The target is Peptidase A31, a hydrogen uptake protein from Candidatus Omnitrophota.

Target sequence: MKKILITGIGSILRGDDGIGSRVIDELRKEVLPEGIRLYAGDVSGLDLLKLFPDYDRVIVIDAADMNAPAGMIKVFDSRDIRKAEFSDCLSTHGMTLLQTLTLAEQLELKCEITIVGIQPEDISYRLSVTDTLEQIIPKAVKIIKDFVLTRLV

Starting minibinder: MSASNREFIRLLRRVLSFVDSDADPDEVAREVIEELREIAERAEEDGDDGFLRELFDLFSRLPLDEAYAQLSAMAEAVEEIRRR

None of these binders has been made or tested, so every structure and outcome here is a computed prediction.

What does F51Y+E54M do to the starting design? In the binder's third helix, Phe51 lies against the target's Ile81, Leu98, Leu101 and Thr102, and Glu54 touches Leu98. The variant ranks higher and becomes the best design so far. Tyr51 hydrogen-bonds to the backbone of target Ser78, while Met54 meets target Arg82 and Leu98. The new hydroxyl and an oilier neighbor for Leu98 could both contribute.

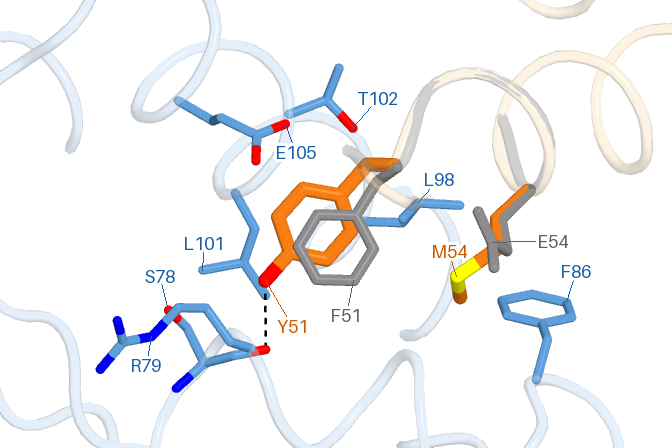
F51Y+E54M near target Ser78, Leu98 and Leu101, with old side chains gray, new ones orange and target residues blue. These views use one predicted model apiece and draw its polar contacts as dashes; the text counts only contacts that most of the models share.

What happens with Y51F, which removes the hydroxyl that bonds to target Ser78? The design ranks lower, so Tyr51 stays. Phenylalanine still covers the target's Leu98, Leu101 and Thr102 but cannot make that bond, which probably gives tyrosine the edge between these two rings.

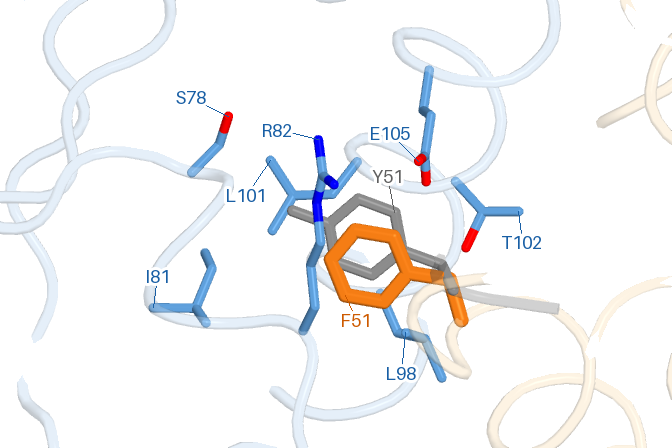
Y51F beside target Ser78, Leu98, Leu101 and Thr102.

How about D49E+L52V? The binder's loop residue Asp49 touches target Arg82 and makes a backbone hydrogen bond with it, while Leu52 rests on target Gln106. This pair ranks far lower and is dropped. Glu49 finds no lasting partner and the shorter Val52 only grazes Gln106, so either lost contact could be responsible.

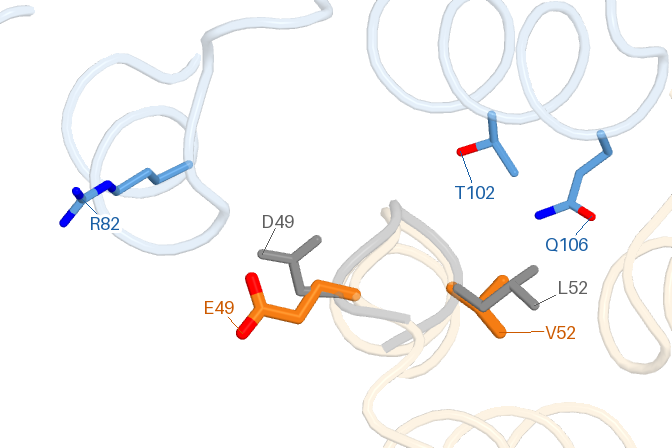
D49E+L52V with target Arg82 and Gln106.

What does L58Y do in the third helix, where Leu58 meets target Met95 and Leu98? It ranks lower, and leucine stays. Tyr58 keeps Met95 but loses Leu98, and the binder's Leu62 also parts from Met95. The ring may be too bulky for this spot.

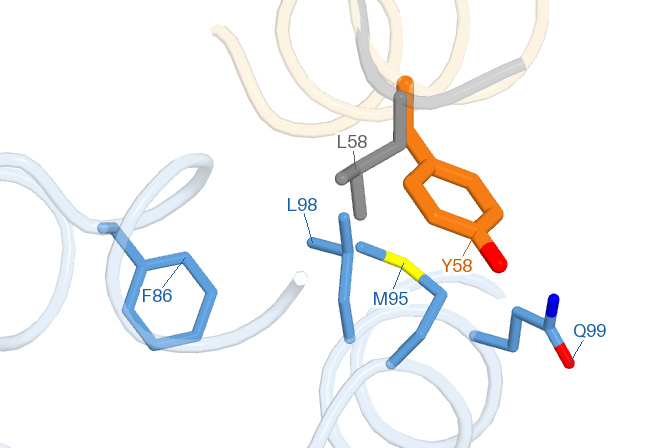
L58Y near target Met95 and Leu98.

What comes of N5S in the first helix, where Asn5 hydrogen-bonds to target Gln106 and Glu108? The variant ranks higher and is carried forward. Ser5 keeps only the Gln106 bond, but the binder's Phe8 and Val78 regain target Leu103 and Leu107, respectively. A smaller side chain may let those hydrophobic groups settle, though other contacts are lost and the explanation is uncertain.

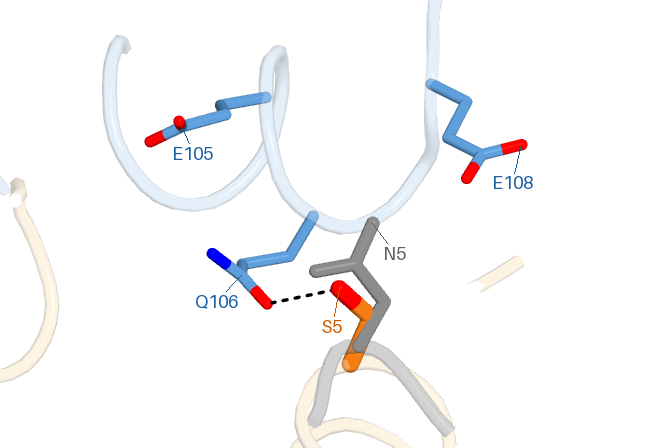
N5S beside target Gln106 and Glu108.

How does E45R+I81V compare? The binder's Glu45 has no regular partner on the target, while its Ile81, in the fourth helix, touches target Leu49, Lys50, Pro53, Leu107 and Leu109. The ranking is about the same, and neither edit is kept. Arg45 also stays off the target. Val81 gives up Pro53 and Leu109 but holds the rest, suggesting that a smaller hydrophobic group can serve.

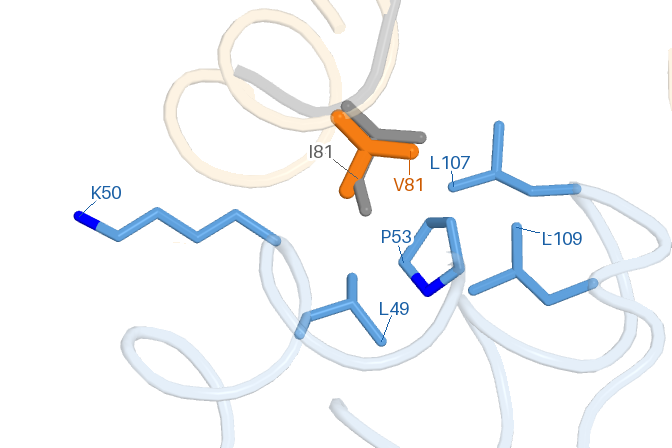
I81V among target Leu49, Lys50, Pro53 and Leu107.

What about F59Y+E80T? The binder's Phe59 brushes target Gln99, and its Glu80 lies against target Lys50. The variant comes out roughly level and is set aside. Tyr59 adds a hydrogen bond to Gln99, and Thr80 still touches Lys50 but has no charge to pair with it. The effects may cancel, or both may be small.

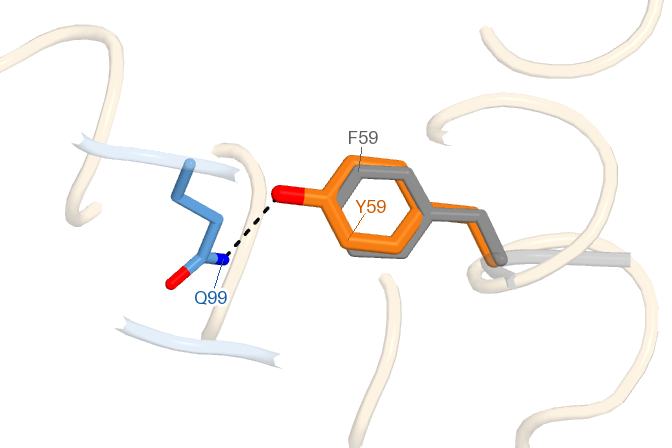
F59Y next to target Gln99.

What does A73S change in the fourth helix, where Ala73 just reaches target Leu46? The ranking hardly moves, and alanine stays. Serine makes the same faint contact, so its hydroxyl appears to have little to do here.

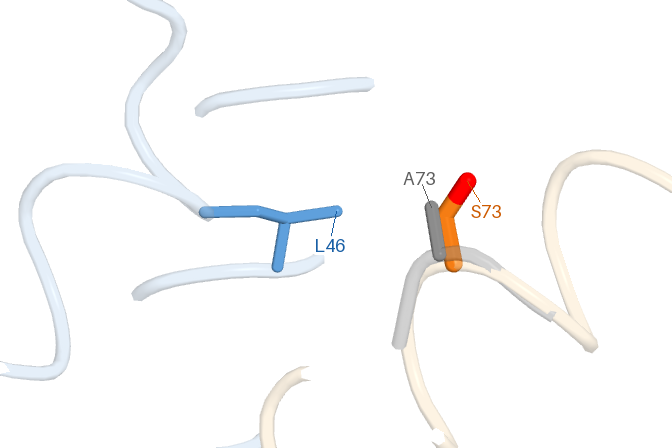
A73S near target Leu46.

Where does I9F+L55K land? The binder's Ile9 touches target Leu107, and its Leu55 nestles against target Leu98 and Gln99. It lands far lower and is discarded. Phe9 keeps Leu107 and adds Gln106, while Lys55 trades its old contacts for a hydrogen bond to target Thr102. A charge in this largely hydrophobic patch is a plausible cost, although the larger ring at position 9 may share the blame.

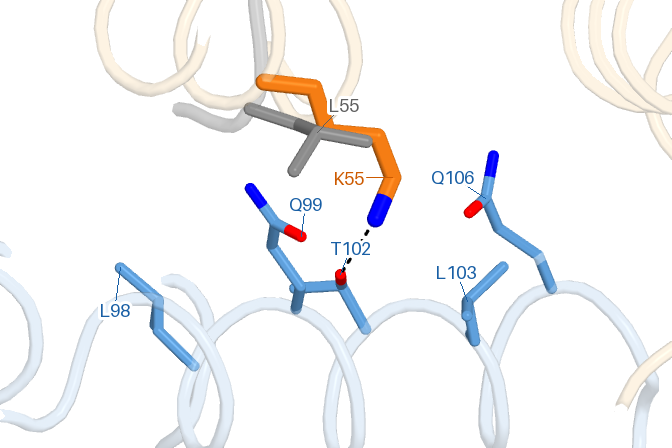
L55K among target Leu98, Gln99 and Thr102.

What follows from L16Y+Y51L? Leu16, in the binder's first helix, makes no consistent target contact, whereas Tyr51 bonds to target Ser78 and lies against Leu98, Leu101, Thr102 and Glu105. The variant ranks far lower and is not kept. Its position on the target cannot be predicted reliably, so there are no new contacts to interpret. Tyr16 might disturb the binder's own fold, or losing Tyr51 might matter.

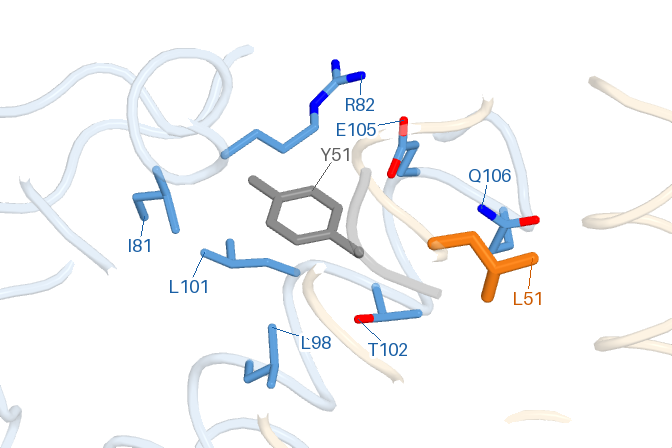
Y51L near target Leu98, Leu101 and Thr102, with the variant overlaid on the earlier design's pose.

How does I9L+Q70T fare? The binder's Ile9 contacts target Leu107, and its Gln70, in the fourth helix, touches target Met95 and hydrogen-bonds to Gln99. The pair ranks lower, leaving the best design so far unchanged. Leu9 keeps Leu107 and adds Gln106, but Thr70 loses both Met95 and the hydrogen bond. Threonine may be too short, though its effect is not isolated.

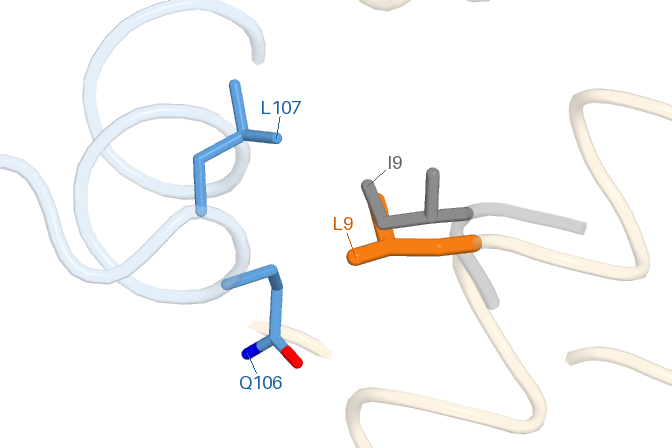
I9L beside target Gln106 and Leu107.

What is the effect of D48Q+I81D? The binder's loop residue Asp48 sits near the like charge of target Glu105, and its Ile81 fills the patch around target Leu49, Pro53 and Leu107. The result ranks far lower, and both edits are dropped. Gln48 removes the repulsion and skims target Gln106, but Asp81 retains only Leu107, and the binder's Val78 loses target Leu103 and Leu107. Placing a carboxylate among leucines probably outweighs any relief in the loop.

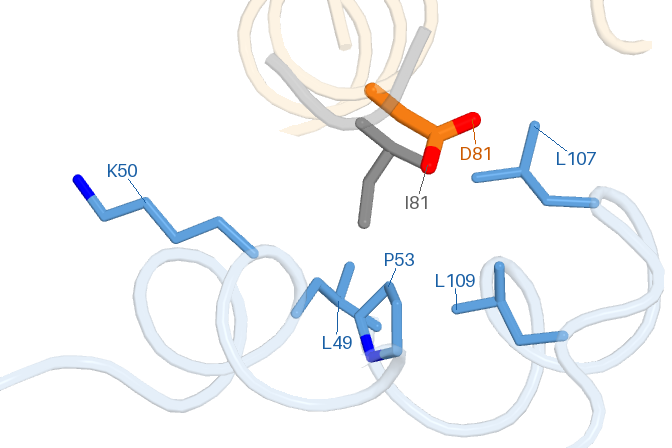
I81D among target Leu49, Pro53, Leu107 and Leu109.

What happens with D49S+R82L? The binder's Asp49 now only grazes target Arg82, and the binder's own Arg82, in the fourth helix, has no stable target contact. This variant ranks higher and becomes the best design so far. Ser49 rests against target Arg82 and hydrogen-bonds to Glu105, while Leu82 lightly touches target Leu107. The binder's Asp48 no longer crowds Glu105, and its Glu80 forms a salt bridge with target Lys50. A less acidic loop plausibly suits Glu105, but neither edit can claim the gain alone.

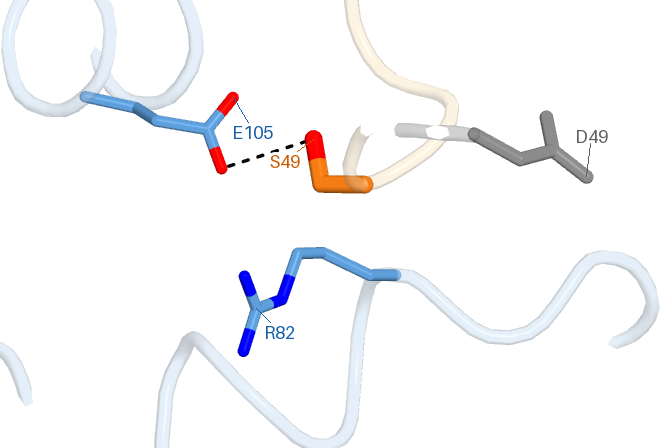
D49S with target Arg82 and Glu105.

What does V78A do in the fourth helix, where Val78 touches target Leu103 and Leu107? It ranks about the same, so valine is retained. Ala78 loses Leu103 but still reaches Leu107, suggesting that the extra bulk is not essential.

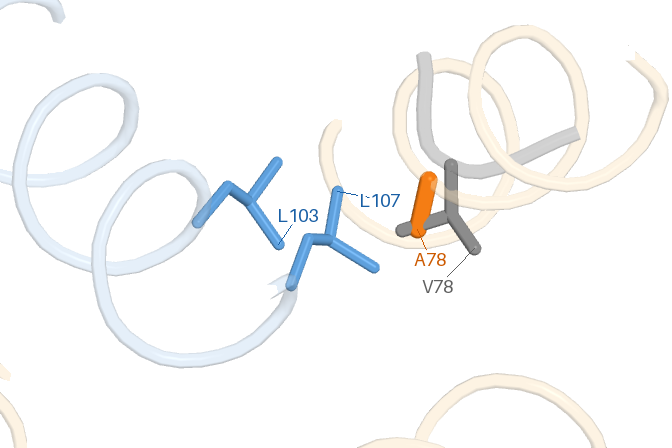
V78A beside target Leu103 and Leu107.

How does the third helix respond to L52D+L55F? Leu52 leans on target Gln106, and Leu55 on target Leu98 and Gln99. The variant ranks far lower and is set aside. Asp52 scarcely reaches Gln106, while Phe55 leaves Leu98 and takes up Thr102 and Leu103. The binder's Ser5 and Ser49 both lose their hydrogen bonds to the target. The new charge, the larger ring or both may unsettle the interface.

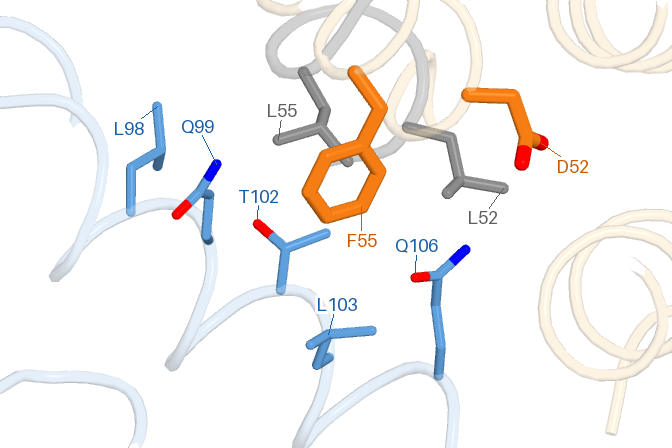
L52D+L55F near target Leu98, Thr102, Leu103 and Gln106.

What comes of Y51L+L58N? The binder's Tyr51 bonds to target Ser78 and spans the surface around Leu98, Leu101 and Thr102, while its Leu58 touches target Met95. The ranking is essentially unchanged, and the edits are not adopted. Leu51 loses the Ser78 bond but keeps Leu101, Thr102 and Glu105 and adds target Phe86, while Asn58 touches Met95 and Leu98. Leucine can apparently fit another way, which points toward L16Y as the trouble in L16Y+Y51L, although the backgrounds differ.

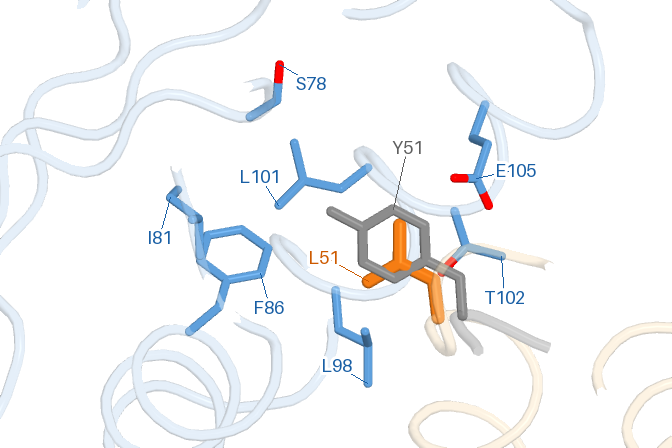
Y51L among target Phe86, Leu101, Thr102 and Glu105.

The best design overall carries N5S+D49S+F51Y+E54M+R82L. It ranks far higher than the start, and its interface is predicted with confidence.

Final sequence: MSASSREFIRLLRRVLSFVDSDADPDEVAREVIEELREIAERAEEDGDSGYLRMLFDLFSRLPLDEAYAQLSAMAEAVEEILRR

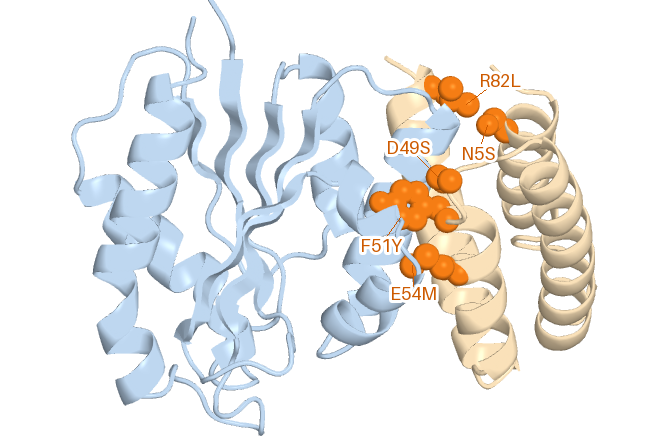
The final complex, with the target pale blue, the binder pale orange and side chains that differ from the start as orange spheres.

The predictions favor a binder that covers the target's helical surface from Met95 to Leu107 with hydrophobic side chains of moderate size. On the binder, that means Phe8 and Ile9, Leu52, Met54, Leu55 and Leu58, and Met74, Val78 and Ile81. Positions 78 and 81 seem to tolerate something smaller. At position 51, tyrosine is preferred to phenylalanine, probably for its bond to target Ser78, though leucine holds level when paired with Asn58.

Around that center, the favored polar residues are Ser5 facing target Gln106, Ser49 facing Glu105 and Gln70 reaching Gln99. The binder's Glu80 and Arg84 pair with target Lys50 and Asp54, although the charge at 80 appears dispensable.

The predictions argue against tyrosine at binder position 58 and, with less certainty because the edits came in pairs, against charges at 52, 55 or 81, a shorter side chain at 52 or 70, glutamate at 49, and aromatic rings at 9, 16 or 55.